Client: What surface of the target does this minibinder cover?

Consultant: A helical face of FlgB, a flagellar basal body rod protein from Buchnera aphidicola, where methionine, valine and leucine lie among charged side chains. All structures and binding outcomes here are computed, not measured.

Client: The target sequence is: MFVFGFEQQLQMKQEILNLRSLEEELIASNIANVNTKNYKSRHINFTNELNKIKLKNSTKEMFLESKKTSDKHFSFNIQNNMVQPSIYISNSNVDQNGNTVNMNQERMKFVKNSLKYQEEIALLNKEIKNINLVI

The starting binder is: SSDEKKRVKVEAYKKDDPGKKPKKVVVEVSEEELEDPDYTAKKIFKEMKKQGIDLDDYDIRVVNIEPIPEN

Co-folded model of the target and the binder:
């Protein structure tokens, strides 16, 4: 029983880590384009995207629970196995080249996102280790 | 004394030579400090400056956070 719940928690944590990887890629792209004329920095709202992942996984848990407890043909439809993040473009603080990249902000975001990624990996590895120690 | 401390390992890559071996930067933070990513990031930048690593010339990546063994 815990094995199934644990596997679903691991899948949700994997999706969150994938979101952090996407954010890191967007930040790296912004940094790489700090001198590119007319480049507009690209961002995700991490809190909103995280909430989408959590809602999707709550719906999946309801679907699995319904399947276990119903003899009826059910019609619940899981339409999207992957969350598609919404990327927005910043039009604020345009420099002389039409570029919106704020290098100090991007460096800070890059390090902060990397810290969260490594912290989440460390917690995930600890949880896996604890399960392996329990017979 | 046993303040819970973590080692944050950072690699700094020269922007115009990505094949060059990265410089290694390590900072120690408490669990409480790690929960403040602004503080921890600033500590990393301060340590980089102390080592002469110019933020304009290097890209940085946090590569590991590990506990410091208690003795």
């Amino acid at each position: 029983m815990f094995v199934f719940g644990f596997e679903q928690q691991l899948q949700m944590k994997q999706e969150i880590l994938n979101l952090r990887s996407l954010e890191e890629e967007l930040i790296a792209s912004n940094i790489a384009n700090v001198n590119t004329k007319n480049y507009k920095s690209r961002h995700i709202n991490f809190t909103n995207e995280l909430n989408k992942i959590k809602l999707k996984n709550s719906t999946k848990e309801m679907f699995l629970e319904s399947k276990k407890t119903s003899d009826k043909h059910f019609s619940f439809n899981i339409q999207n196995n992957m969350v598609q993040p919404s990327i927005y473009i910043s039009n604020s603080n345009v420099d002389q080249n039409g570029n919106t990249v704020n290098m100090n902000q991007e460096r800070m975001k890059f390090v902060k996102n990397s810290l969260k990624y490594q912290e989440e990996i460390a917690l995930l590895n600890k949880e896996i280790k604890n399960i392996n120690l329990v017979i | 004394s046993s303040d819970e401390k973590k080692r944050v390992k950072v690699e700094a890559y020269k922007k115009d030579d990505p094949g060059k071996k990265p410089k290694k930067v390590v900072v120690e933070v408490s669990e409480e400090e790690l929960e403040d990513p602004d503080y921890t990031a600033k500590k990393i930048f301060k340590e980089m400056k102390k080592q002469g690593i110019d933020l304009d010339d290097y890209d940085i990546r946090v590569v590991n956070i590990e506990p410091i063994p208690e003795n």

The binder's Glu35 sits in a loop, with no stable target contact. What is your best estimate for proline in place of Glu35: stronger, weaker or preserved binding?

Consultant: Much weaker, by this estimate, and the binder cannot be placed reliably. Proline may restrict the loop unfavorably, but the contacts offer no explanation.

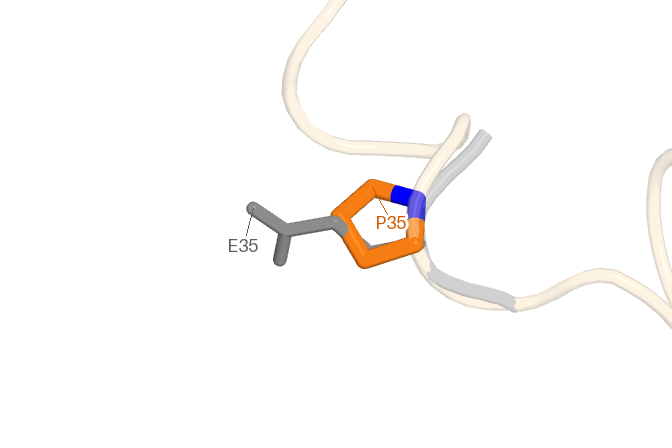
Proline in place of Glu35, with the old side chain gray and the new orange; target residues, blue in close-ups, are too distant to appear. Throughout, dashed lines are the polar contacts of just the one model drawn; only those that persist from model to model count as bonds in the text.

Client: The binder's loop residue Lys15 lies near the target's Arg107, also positive. What does tryptophan in place of Lys15 do to affinity?

Consultant: Reduces it, the prediction says, leaving the docking uncertain. A bulky ring may cost more than removing the repulsion gains.

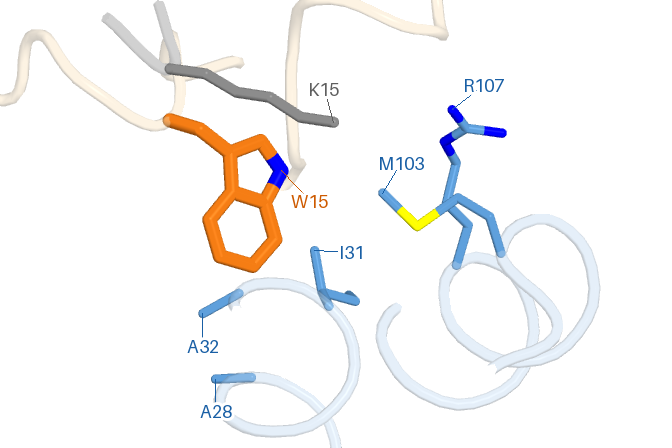
Tryptophan in place of Lys15, with target residues including Ile31, Met103 and Arg107.

Client: The next trial puts glutamate in place of Lys15, isoleucine in place of Pro37, aspartate in place of Thr40 and phenylalanine in place of Ile65. On the binder's helix, Pro37 touches target Lys112 and Thr40 target Leu115; its strand residue Ile65 meets target Leu115, Gln118 and Glu119. Tell me whether this affects binding.

Consultant: It seems to: predicted binding weakens, with no dependable arrangement. Aspartate beside a leucine may be unfavorable, though no change is isolated.

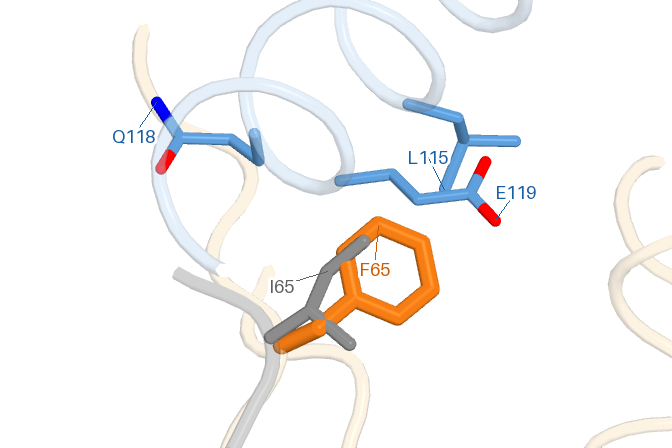
Phenylalanine in place of Ile65, with target Leu115, Gln118 and Glu119.

Client: Take aspartate in place of Lys20, valine in place of Ala41, arginine in place of Asp56 and leucine in place of Val62. In the binder's loops, Lys20 has no regular partner and Asp56 forms a salt bridge with target Arg107. Its helical Ala41 touches target Met108 and Val111, and its strand residue Val62 target Ser114, Leu115 and Gln118. True or false: this binds less well than the running best.

Consultant: True, as modelled, and its position is unclear. Turning a salt bridge into repulsion is one plausible cause.

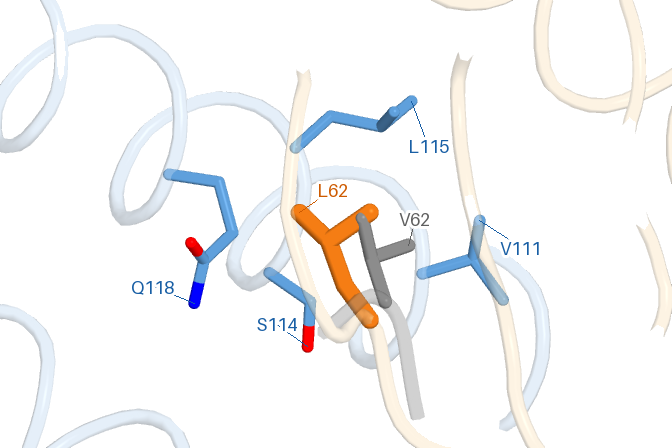
Leucine in place of Val62, with target Val111, Ser114, Leu115 and Gln118.

Client: Asp38, on the binder's helix, forms a salt bridge with target Lys112. Would glutamate in place of Asp38 strengthen, weaken or preserve binding?

Consultant: Strengthen it greatly, by this estimate, making this the running best. Glutamate keeps the bridge and also reaches target Met108, while binder Ile60 gains contact with target Arg107. The extra methylene probably allows packing and charge pairing together.

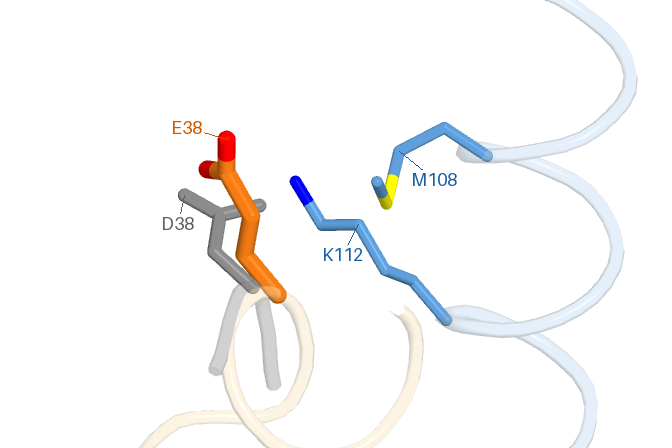
Glutamate in place of Asp38, with target Met108 and Lys112.

Client: On this new background, what does proline in place of Glu35, still without a steady partner, do to affinity?

Consultant: Reduces predicted affinity, so the change is dropped. Proline's backbone forms a hydrogen bond with target Lys116, but binder Ile60 loses target Arg107, perhaps reflecting a shifted fit.

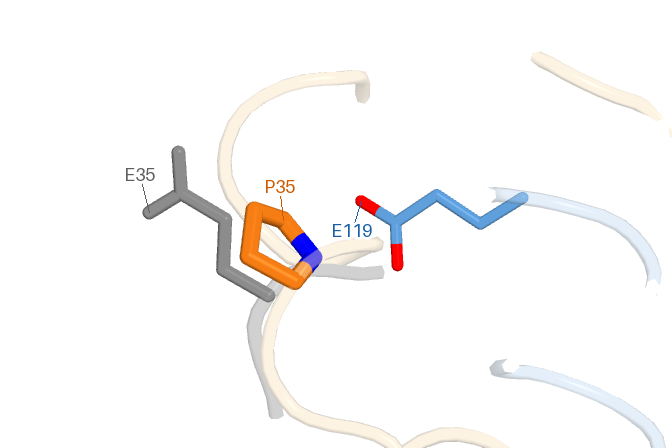
Proline in place of Glu35, with target Glu119.

Client: The binder's Ala41 rests against target Met108 and Val111. Tell me whether tyrosine in place of Ala41 affects binding.

Consultant: It seems to: computed binding weakens sharply, and no trustworthy complex emerges. There is probably too little room for a ring.

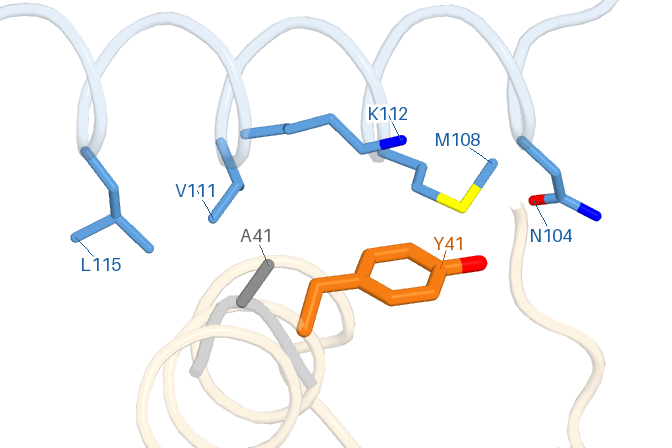
Tyrosine in place of Ala41, with target residues including Met108, Val111 and Leu115.

Client: Consider glycine in place of Glu38, leucine in place of Lys42, glutamate in place of Leu55 and valine in place of Ile65. Binder Glu38 pairs with target Lys112 and, like its helix neighbor Lys42, touches target Met108. The binder's loop residue Leu55 packs and hydrogen-bonds with target Arg107, and its Ile65 meets target Leu115 and Gln118. True or false: binding falls below the running best.

Consultant: True, far below in the prediction, with the placement unresolved. Losing the glutamate's bridge and packing may contribute, alongside the other changes.

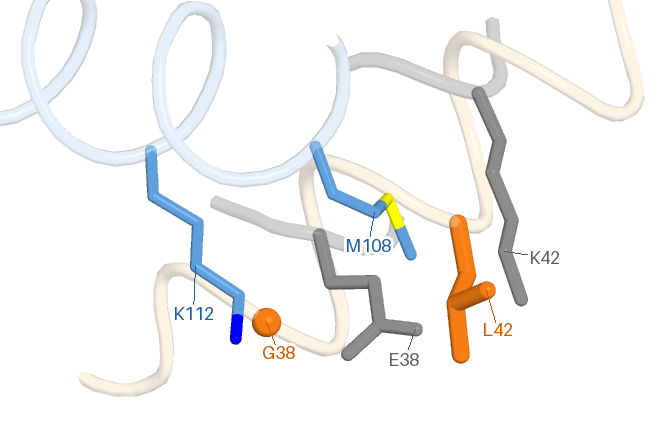
Glycine in place of Glu38 and leucine in place of Lys42, with target Met108 and Lys112.

Client: What is your estimate for methionine in place of Lys5, asparagine in place of Lys9, proline in place of Glu35 and serine in place of Pro37? The two strand lysines and Glu35 lack lasting contacts, while binder Pro37 touches target Lys112 and Lys116.

Consultant: Binding strengthens, by this estimate, and all four join Glu38 in the running best. Binder Ser37 touches target Lys112 and Leu115, the new proline's backbone hydrogen-bonds to target Lys116, and binder Ile65 regains target Glu119. The new strand residues stay off the interface. Proline alone was unfavorable, so its effect may depend on its companions; no single change earns the credit.

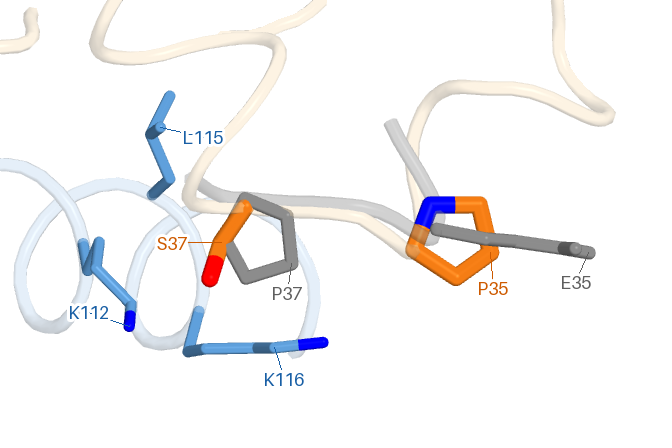
Serine in place of Pro37 and proline in place of Glu35, with target Lys112, Leu115 and Lys116.

Client: Binder Ile65 now lies against target Gln118 and Glu119. What does glutamine in place of Ile65 do to affinity?

Consultant: Reduces it steeply in the model, with no settled docking. Although those partners are polar, their carbon stems may prefer a hydrophobic neighbor.

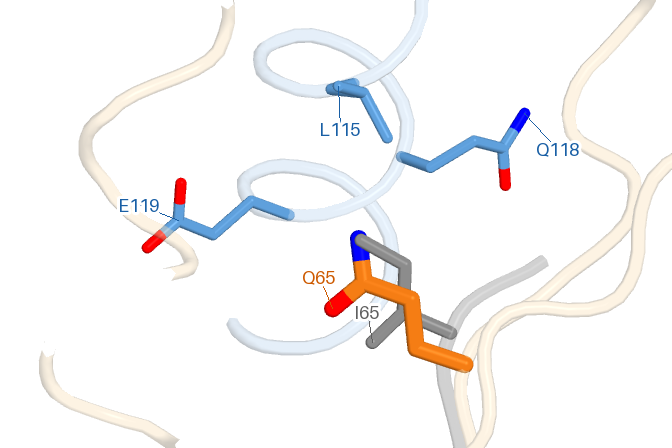
Glutamine in place of Ile65, with target Leu115, Gln118 and Glu119.

Client: Tyr39, on the binder's helix, makes no consistent target contact. Tell me whether phenylalanine in place of Tyr39 affects binding.

Consultant: It doesn't appear to in the prediction. Phenylalanine also stays clear, suggesting the hydroxyl matters little. The running best keeps tyrosine.

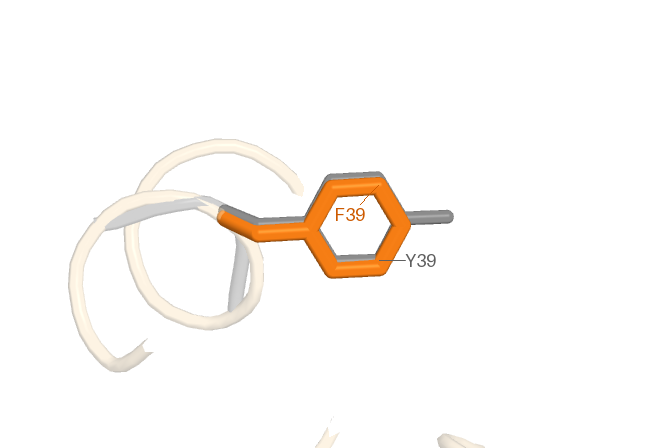
Phenylalanine in place of Tyr39, with no target residue near enough to draw.

Client: Now take threonine in place of Val8, methionine in place of Leu55, aspartate in place of Asn64 and threonine in place of Ile65. On the binder's strands, Val8 grazes target Leu115, Asn64 grazes target Gln118, and Ile65 meets target Gln118 and Glu119; its Leu55 contacts target Arg107. True or false: this binds less well.

Consultant: True, much less well as computed, with no reliable fit. A polar residue at binder position 65 may again contribute.

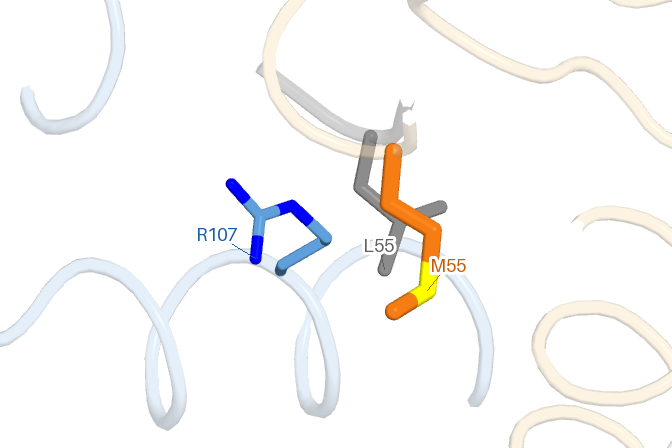
Methionine in place of Leu55, with target Arg107.

Client: How would you estimate glutamine in place of Ser37, threonine in place of Glu38, leucine in place of Ile60 and glutamate in place of Val62? The first two cover target Met108, Lys112 and Leu115; the strand pair covers target Val111, Ser114, Leu115 and Gln118.

Consultant: Binding weakens greatly, by this estimate, and the new contacts are uncertain. The lost salt bridge and a charge beside target Leu115 are both suspects.

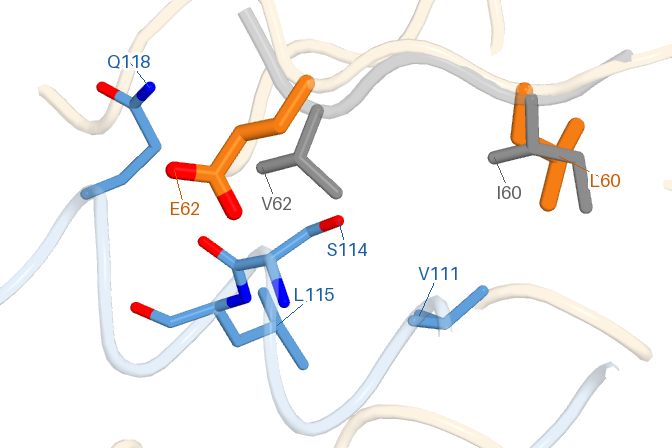
Glutamate in place of Val62 and leucine in place of Ile60, with target Val111, Ser114, Leu115 and Gln118.

Client: The binder's loop residue Asp57 has no stable target partner. What does leucine in place of Asp57 do to affinity?

Consultant: Leaves predicted affinity about the same, presumably because leucine finds no partner either. It is not carried forward.

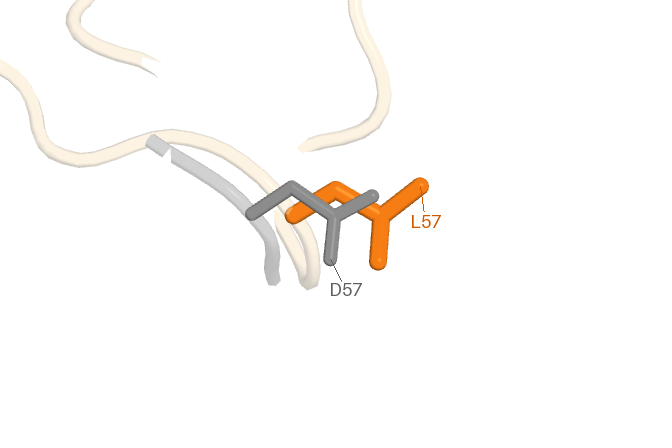
Leucine in place of Asp57, with no target residue within drawing range.

Client: Phe45, on the binder's helix, sits against target Arg107, Met108 and Val111. Tell me whether methionine in place of Phe45 affects binding.

Consultant: It seems to: modelled binding drops heavily, without a convincing complex. A flexible chain probably cannot replace the ring's broad packing surface.

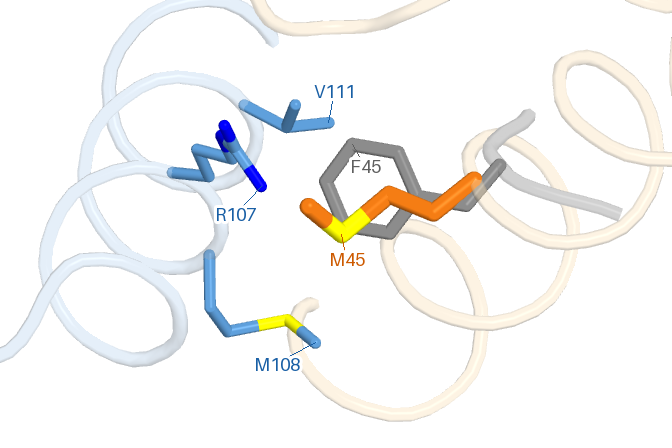
Methionine in place of Phe45, with target Arg107, Met108 and Val111.

Client: Consider glutamine in place of Ile44, tyrosine in place of Phe45, valine in place of Leu55 and methionine in place of Asn64. In the binder, helical Ile44 touches target Leu115, Phe45 the patch just described, Leu55 target Arg107, and Asn64 brushes target Gln118. True or false: this falls short of the running best.

Consultant: True, predicted binding is far poorer and the orientation doubtful. Polar groups entering the hydrophobic patch could be responsible, though the changes cannot be separated.

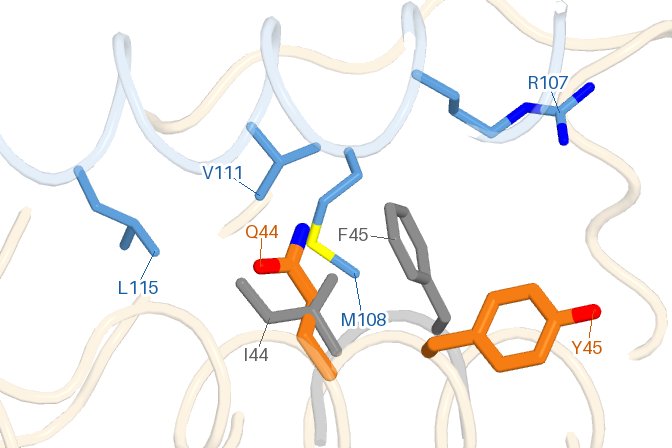
Tyrosine in place of Phe45 and glutamine in place of Ile44, with target Arg107, Met108, Val111 and Leu115.

Client: What is your estimate for leucine in place of Val8, methionine in place of Leu34, histidine in place of Val62 and asparagine in place of Ile65? Binder Val8 skims target Leu115, its loop residue Leu34 touches target Glu119, and the other two span target Ser114, Leu115, Gln118 and Glu119.

Consultant: Far weaker binding is expected, with no clear placement. Making the strand's hydrophobic contacts polar is a likely contributor.

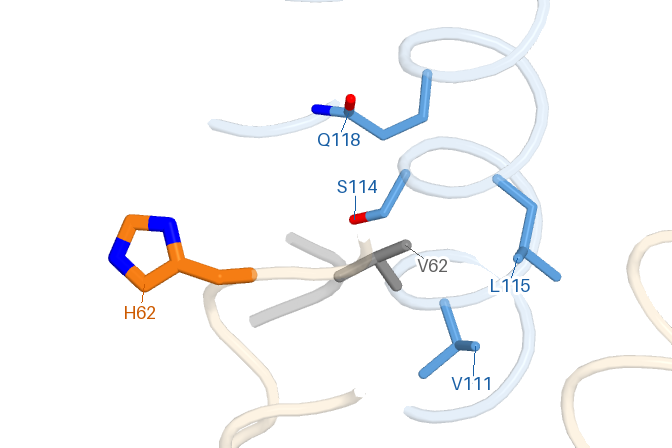
Histidine in place of Val62, with target Val111, Ser114, Leu115 and Gln118.

Client: Which design is best overall?

Consultant: The one carrying Met5, Asn9, Pro35, Ser37 and Glu38. Its interface is confidently modelled, and its predicted binding is far better than the start's: SSDEMKRVNVEAYKKDDPGKKPKKVVVEVSEEELPDSEYTAKKIFKEMKKQGIDLDDYDIRVVNIEPIPEN

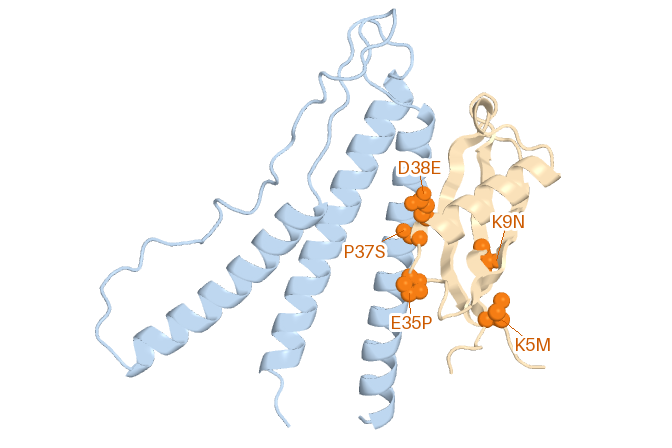
The final complex, with the target pale blue, the binder pale orange and side chains differing from the start as orange spheres.

Client: So what does this target want from a binder?

Consultant: The predictions favor hydrophobic cover for target Met108, Val111 and Leu115. On the binder, that means an aromatic Phe45 and a small Ala41, with hydrophobic Ile65 farther along against target Gln118 and Glu119. Binder Ile44, Ile60 and Val62 complete the patch, though they were changed only in groups.

At the edges, the predictions favor acids facing the target's positive residues: binder Glu38, better than the shorter aspartate, at target Lys112, and probably binder Asp56 at target Arg107. On the binder, they argue against a large ring at position 41, methionine at 45, polar side chains at 65, and proline at 35 without accompanying changes.